# Side-chain swaps in a minibinder against a bacterial blue (type 1) copper domain-containing protein

Target sequence: MFLLLLITSPLAAEVHIVKIKDFNYHPADLTIRQGDTVLWINEMPYGHWVISGVDIRHDNNFFSPLLLKDHKFSHTFKDAIVQDYYCPIHSMQGRITVLEAEGSASDKKAPEKKKRRRRRR

Starting binder: EEEEESAEEAVARVEQMLRQMVETMAQMKKSGDPRAVREYRIGARRFKEAIRRILASVDISPEESAEIEEDALRKFAEKGGDDFEAFLEQ

Predicted complex (target, then binder):
Amino acid sequence: MFLLLLITSPLAAEVHIVKIKDFNYHPADLTIRQGDTVLWINEMPYGHWVISGVDIRHDNNFFSPLLLKDHKFSHTFKDAIVQDYYCPIHSMQGRITVLEAEGSASDKKAPEKKKRRRRRR
Amino acid sequence: EEEEESAEEAVARVEQMLRQMVETMAQMKKSGDPRAVREYRIGARRFKEAIRRILASVDISPEESAEIEEDALRKFAEKGGDDFEAFLEQ
Repeated sequence: MFLLLLITSPLAAEVHIVKIKDFNYHPADLTIRQGDTVLWINEMPYGHWVISGVDIRHDNNFFSPLLLKDHKFSHTFKDAIVQDYYCPIHSMQGRITVLEAEGSASDKKAPEKKKRRRRRR
Repeated sequence: EEEEESAEEAVARVEQMLRQMVETMAQMKKSGDPRAVREYRIGARRFKEAIRRILASVDISPEESAEIEEDALRKFAEKGGDDFEAFLEQ
């Protein structure tokens, strides 16, 4: 007789897209949660980098290769931090704000969406 | 003192960035787009400073760091020709 293993689906990590176009990151300011991934896609015919740090002061968290047109780079953020990043050739800067994970479950909207996990009350 | 990167690794990273910059500048020149040309010129000083900071982050003297930077820039000026030389003169 097996105990029924309750499936605790962790909240699925999300992928957030940042486009490089018009010599800038779009959006330049992005808020995500721990465990989420940011995917940069260069839509310009010129190469760009995505390097962690504040205005050409790299902090060694990530360092993309040169992204040619349609090339992609991704990074998964595990810590709740505020991460600035830049391109070393163009005057482009961006910021990722990483919030603490809300905990497990499919509760994407904080409001009383499902109290299944709650006890009942 | 506890660098994650050796001087040899930093040089390799800088040379890769310079090689990639030579390649992207050929694309920017072909575009003929005035905004691309302007962003290219404006970015030259920023790019050189980024390279300098990478080389300064490893355990070598400022004099050695400056010499390595100069040698790398010269090497890739030869590879990139007049276009890359003009970029470096911005």

Every structure and outcome here was computed, and none was measured in a laboratory.

Design 1. The first swap was A86D, in the binder's fourth helix, where the alanine had no lasting contact with the target. It was predicted to be helpful and became part of the baseline, the best design so far. The aspartate stayed clear of the target too, so the contacts did not explain the gain.

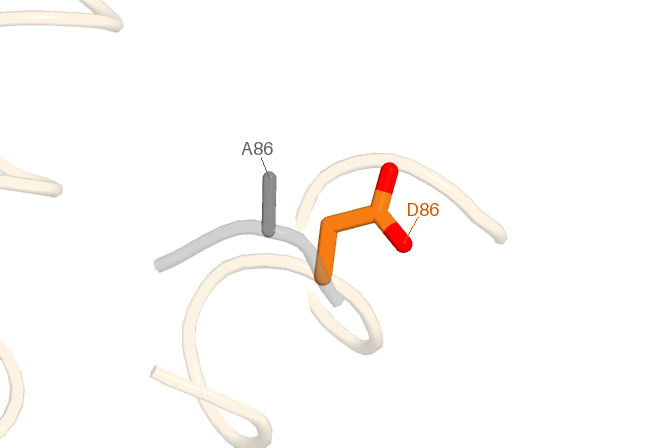
A86D, with no target residue near enough to draw; close-ups show old side chains in gray, new ones in orange and target residues in blue. Here and below, any dashes link polar atoms that lie close in one sampled model; the discussion ignores those that don't recur across predictions.

Design 2. Next came Q20E/Q27E/E39H. In helix 1, Q20 hydrogen-bonded to the target's W49 and L66 backbone and lay against its P65 and L66, while Q27 had no regular partner. In helix 2, E39 rested on target Y46. The design outperformed the baseline in silico, and all three swaps were kept. E20 preserved the glutamine's contacts, and E27 remained free. H39 touched target F23 as well as Y46, and its backbone hydrogen-bonded to target H90. Elsewhere, binder R46 gained a salt bridge to target D55, while binder F47 stopped packing against target P88 and binder R53 lost a bond to the D55 backbone. A histidine ring may suit aromatic neighbors better than a carboxylate does, but no single swap could be credited.

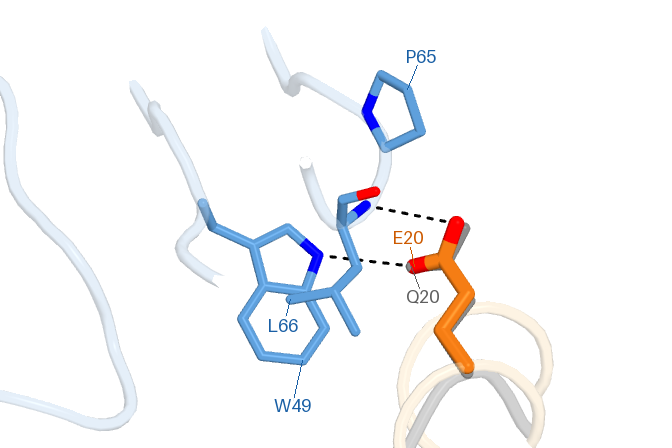
Q20E beside target W49, P65 and L66.

Design 3. Y40K/G43L/F87E changed helices 2 and 4. Binder Y40 lay against the target's Y46, I89 and H90 and hydrogen-bonded to its G47 backbone. G43 grazed target P88 and I89, and binder F87 also touched I89. Predicted affinity fell sharply, and the swaps were dropped. The complex could no longer be placed reliably, leaving no new contacts to read. Replacing aromatic rings with charges around a hydrophobic isoleucine was a plausible cause, as was crowding by the leucine.

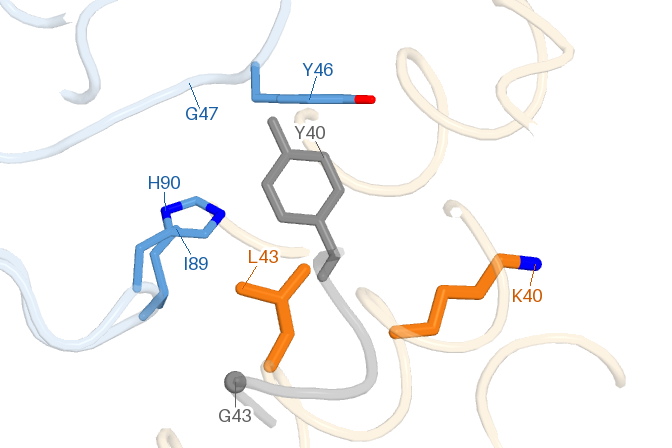
Y40K and G43L with target Y46, G47, I89 and H90.

Design 4. I42K replaced a helix 2 isoleucine that made no consistent contact with the target. The swap was predicted to be harmless but brought no gain, so the baseline stood. The lysine found no partner either, suggesting that this position lay outside the binding face and could tolerate a charge.

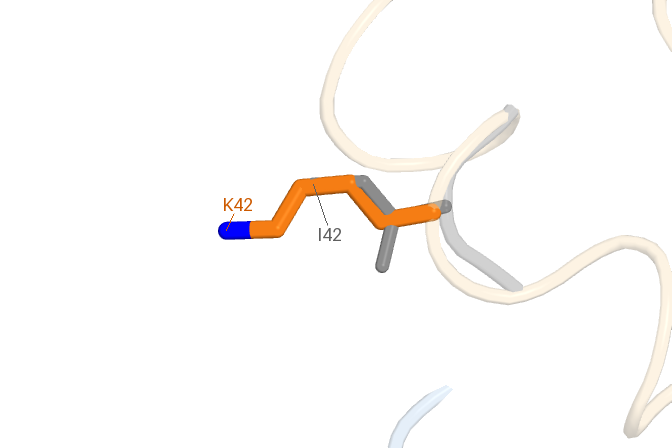
I42K, with no target residue close enough to draw.

Design 5. A50V enlarged a helix 2 alanine that sat against target I56. It scored below the baseline and was set aside. The valine still touched I56, but the binder moved. Its E20 lost the hydrogen bonds to target W49 and the L66 backbone, and its T24 left L66. New packing, including binder M21 against target P88, apparently did not compensate. A branched side chain may have been too bulky here, with consequences reaching as far as helix 1.

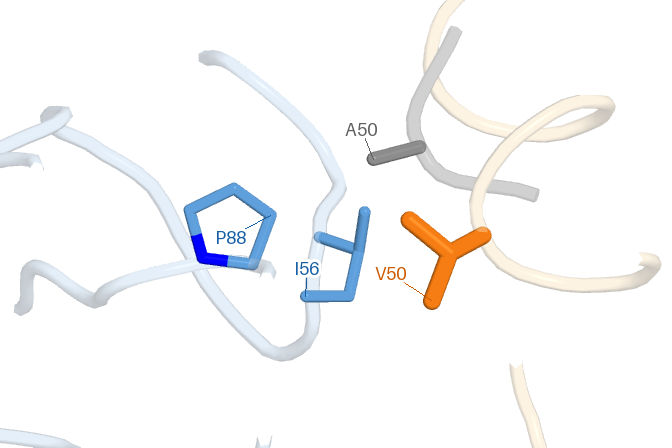
A50V near target I56 and P88.

Design 6. M17F/G43A/R46E altered helices 1 and 2. M17 lay on target W49 and P88, and G43 skimmed P88 and I89. Binder R46 formed a salt bridge with target D55, touched I56, P88, I89 and H90, and hydrogen-bonded to the backbones of C87 and H90. The combination was computed to be strongly unfavorable and was discarded. No trustworthy arrangement of the complex emerged. Glutamate cannot donate hydrogen bonds as arginine does and could repel D55, making R46E a natural suspect, though added bulk at 17 or 43 may also have mattered.

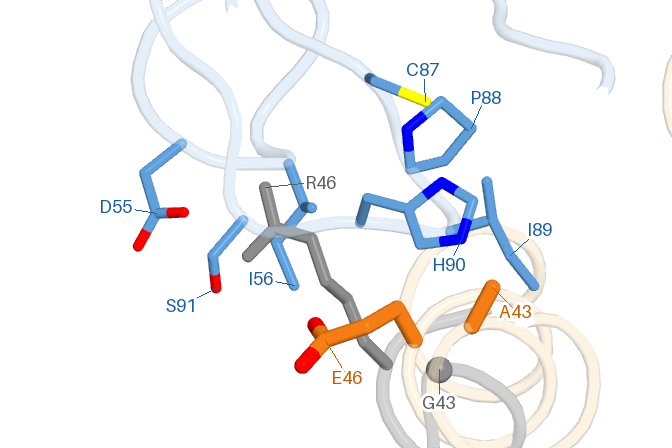
R46E and G43A laid onto the earlier design's pose, with target D55, I56 and C87 through S91.

Design 7. A36I/E49N/R53A fell entirely within helix 2. A36 touched target Y46, binder E49 touched target I56, and R53 lay against I56 and R57, close to the latter's like charge. The design underperformed in silico and was not kept. I36 still met Y46, but N49 and A53 only brushed I56. Any relief of charge repulsion may have been outweighed by thinner coverage of I56 or by the larger residue at 36.

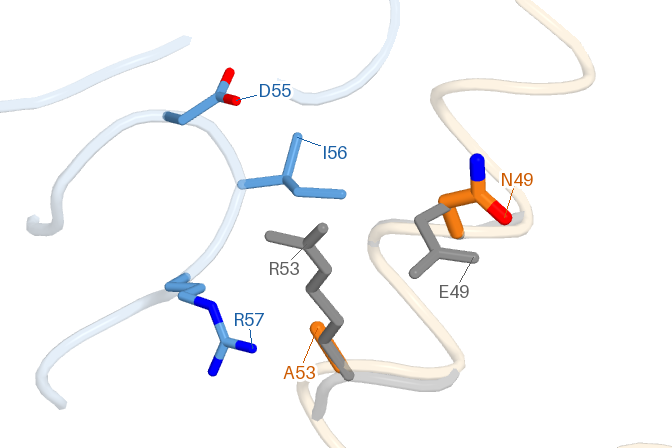
R53A and E49N beside target D55, I56 and R57.

Design 8. In E3D/R13E/R53K, E3 belonged to the opening loop and had no regular partner, R13 in helix 1 rested on target F63, and R53 met target I56 and R57. The design scored far below the baseline, which remained in place. D3 was unengaged, E13 no longer held F63, and K53 retained only I56. The binder shifted much as in design 5, again losing the E20 hydrogen bonds. Arginine's long chain and flat tip can cover an aromatic ring, so losing it at 13 may have contributed, although that swap was not isolated.

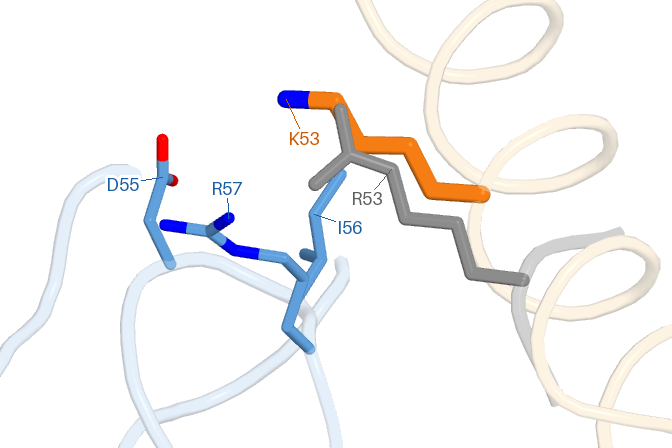
R53K with target D55, I56 and R57.

Design 9. E49R reversed the charge of a helix 2 residue lying against target I56. Predicted affinity was essentially unchanged, and the swap was not adopted. The arginine also touched I56. Binder R53 gained a hydrogen bond to the target's D55 backbone, while binder R46 lost its salt bridge to D55 and A50 lost contact with I56. Either charge seemed acceptable at 49, and the salt bridge appeared dispensable.

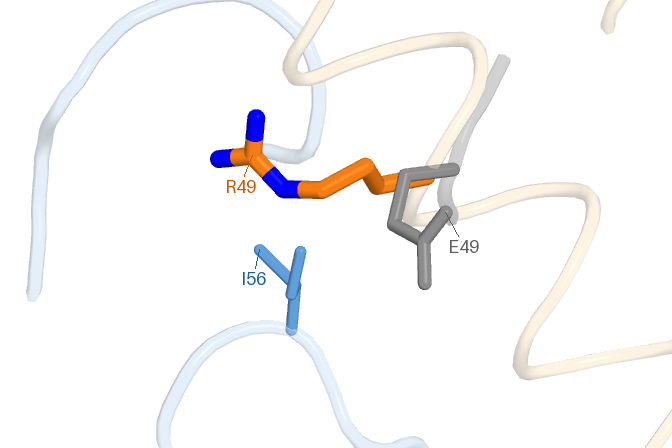
E49R next to target I56.

Design 10. G43Y put a large ring on helix 2, where glycine had made only glancing contact with target P88 and I89. The swap was predicted to be harmful and was left behind. The tyrosine did pack against both residues, but the binder was displaced. Its T24 moved from target L66 to I89, its S31 met target Y46, and E20 lost its hydrogen bonds. Glycine probably let the helix approach closely, which would also fit designs 3 and 6, where larger residues occupied this position.

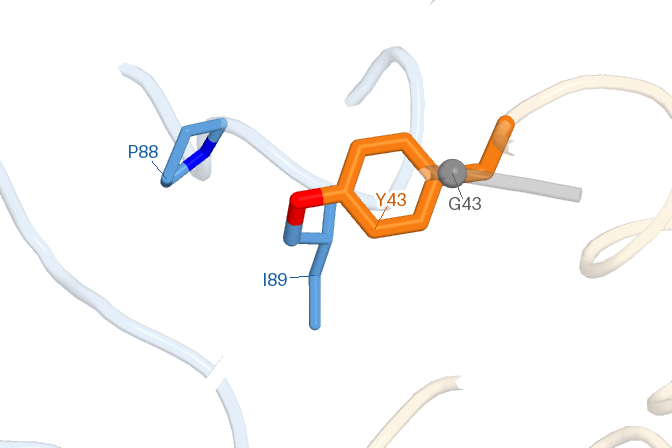
G43Y against target P88 and I89.

Design 11. The swaps were E5N/Y40D/A50P. E5, in the opening loop, brushed target N60. Y40 touched the target's Y46, I89 and H90 and bonded to its G47 backbone, and A50 touched target I56. In silico the design underperformed by a wide margin, and none of it was retained. Neither N5 nor D40 held on to the target, and P50 met target I51 and F63 in a repositioned complex. Binder R13 left F63, M17 left target P88, and E20 lost its bond to target W49. Removing the tyrosine ring and putting a proline inside a helix were both credible causes.

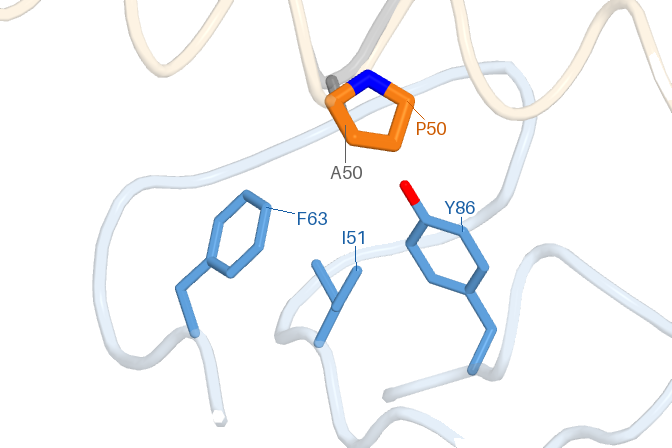
A50P with target I51, F63 and Y86, the old binder laid onto the new pose.

Design 12. E1M/E49R/R53N combined a swap at the unengaged first residue with two in helix 2. Binder E49 touched target I56, and R53 lay against I56 and the similarly charged R57. Predicted affinity rose, and this became the baseline. M1 stayed free and R49 only skimmed I56, but N53 hydrogen-bonded to both R57 and the I56 backbone. Binder R46 added contact with target S91 and gave up its salt bridge, and A50 left I56. Since E49R alone had been neutral, R53N was the likeliest contributor, though it was never tested alone. Asparagine removed the repulsion and supplied hydrogen bonds, which neither alanine nor lysine had formed there.

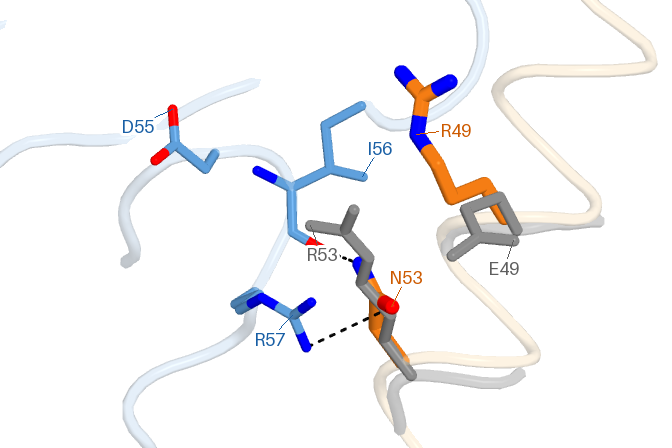
R53N and E49R with target D55, I56 and R57.

Design 13. In S6T/M17A/I42K, neither S6 in the opening loop nor I42 in helix 2 engaged the target, while M17 in helix 1 lay across the target's W49, F63 and P88. The set was computed to be highly unfavorable and was rejected. T6 and K42 remained free, and A17 kept just a faint contact with W49. Binder R13 picked up target H58 and N53 packed against target I56, while Y40 lost target H90. With I42K harmless on an earlier baseline, the shortened side chain at 17 was the leading explanation.

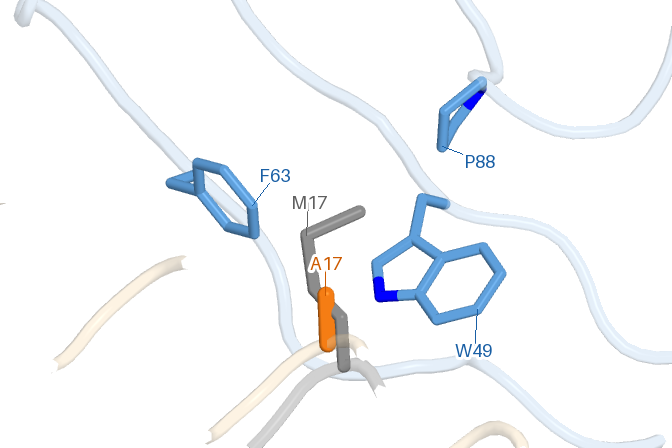
M17A facing target W49, F63 and P88.

Design 14. H39L/R46Q/A50K changed the binding face of helix 2. H39 touched the target's F23 and Y46 and now hydrogen-bonded to Y46. Binder R46 contacted target I56 and P88 through S91, bonding to the C87 and H90 backbones, and A50 now sat against target P88. The design scored well below the baseline, by a large margin, and was dropped. Its placement was too uncertain to interpret. Leucine could not make histidine's side-chain hydrogen bond, glutamine lacked arginine's reach, and lysine may have crowded position 50; any of these could have contributed.

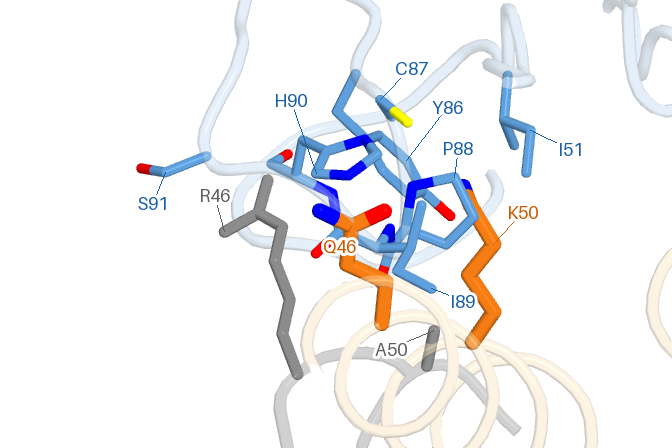
R46Q and A50K laid onto the earlier design's pose, with target I51 and Y86 through S91.

Design 15. E2L replaced a glutamate in the opening loop that had no lasting target partner. The result was computed to be neutral, and the baseline was unchanged. The leucine reached the target's D59, N60 and N61, while binder N53 lost its hydrogen bond to target R57. A hydrophobic side chain on a presumably flexible tail may have had little to gain from such polar neighbors.

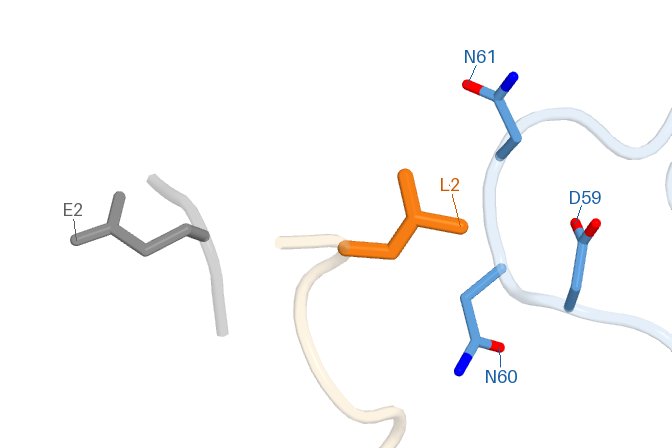
E2L near target D59, N60 and N61, the old binder laid onto the new pose.

Design 16. M17A was made alone, shortening the helix 1 methionine that spanned target W49, F63 and P88. Predicted affinity fell steeply, so the methionine stayed. Alanine scarcely reached W49. Binder Y40 lost target Y46 and H90, and binder R46 lost target S91, although binder R46 and F47 made new contacts with target P88 and binder I54 met target H58. This swap was enough to account for design 13, probably because it left a hydrophobic patch unfilled.

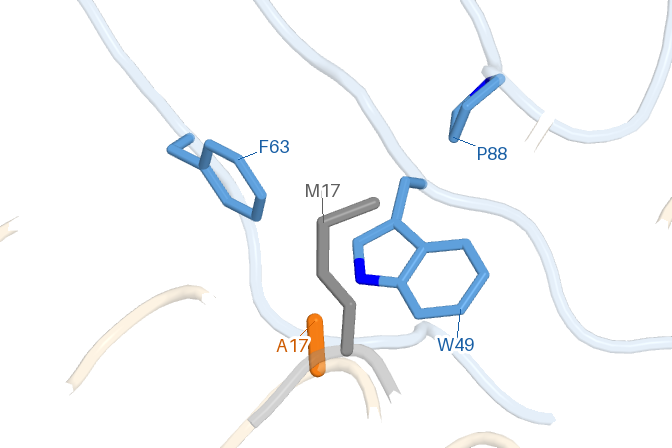
M17A alone, with target W49, F63 and P88.

The best design overall was design 12, which carried E1M/Q20E/Q27E/E39H/E49R/R53N/A86D. It scored far above the starting binder, and its interface was predicted with confidence.

Final binder: MEEEESAEEAVARVEQMLREMVETMAEMKKSGDPRAVRHYRIGARRFKRAIRNILASVDISPEESAEIEEDALRKFAEKGGDDFEDFLEQ

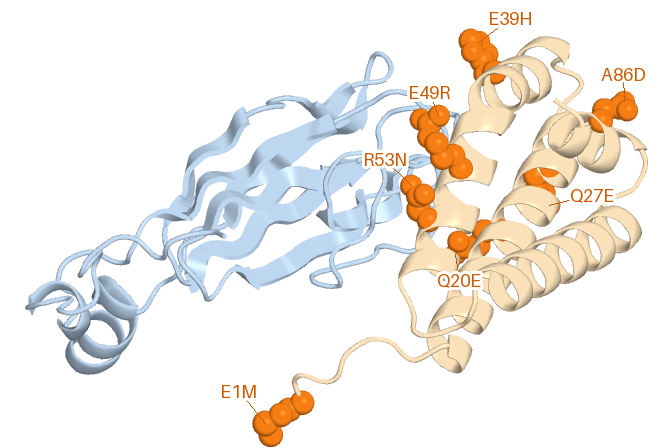
The whole final complex, with the target in pale blue, the binder in pale orange and side chains that differ from the start as orange spheres.

The predictions favored hydrophobic coverage of the target's W49, F63, P88 and I89. The clearest requirement was a long nonpolar side chain at binder position 17, where methionine served and alanine was very costly. Binder R13, M21, F47, I54 and F87 surrounded the same surface, though none was tested alone.

Around that patch, the favored design combined packing with hydrogen bonds. Binder E20 bonded to the target's W49 and L66 backbone, and the rings of H39 and Y40 lay against target Y46. Binder R46 reached the target's C87 and H90 backbones, and the neutral, polar N53 paired with target I56 and R57. The evidence for these choices came from combined swaps and was therefore less certain.

The predictions also favored keeping binder positions 43 and 50 small, as glycine and alanine, while positions 2, 42 and 49 tolerated the changes tried singly. They argued against shortening M17, against adding bulk where helix 2 approached target P88, and, more tentatively, against replacing binder R13, Y40 or R46.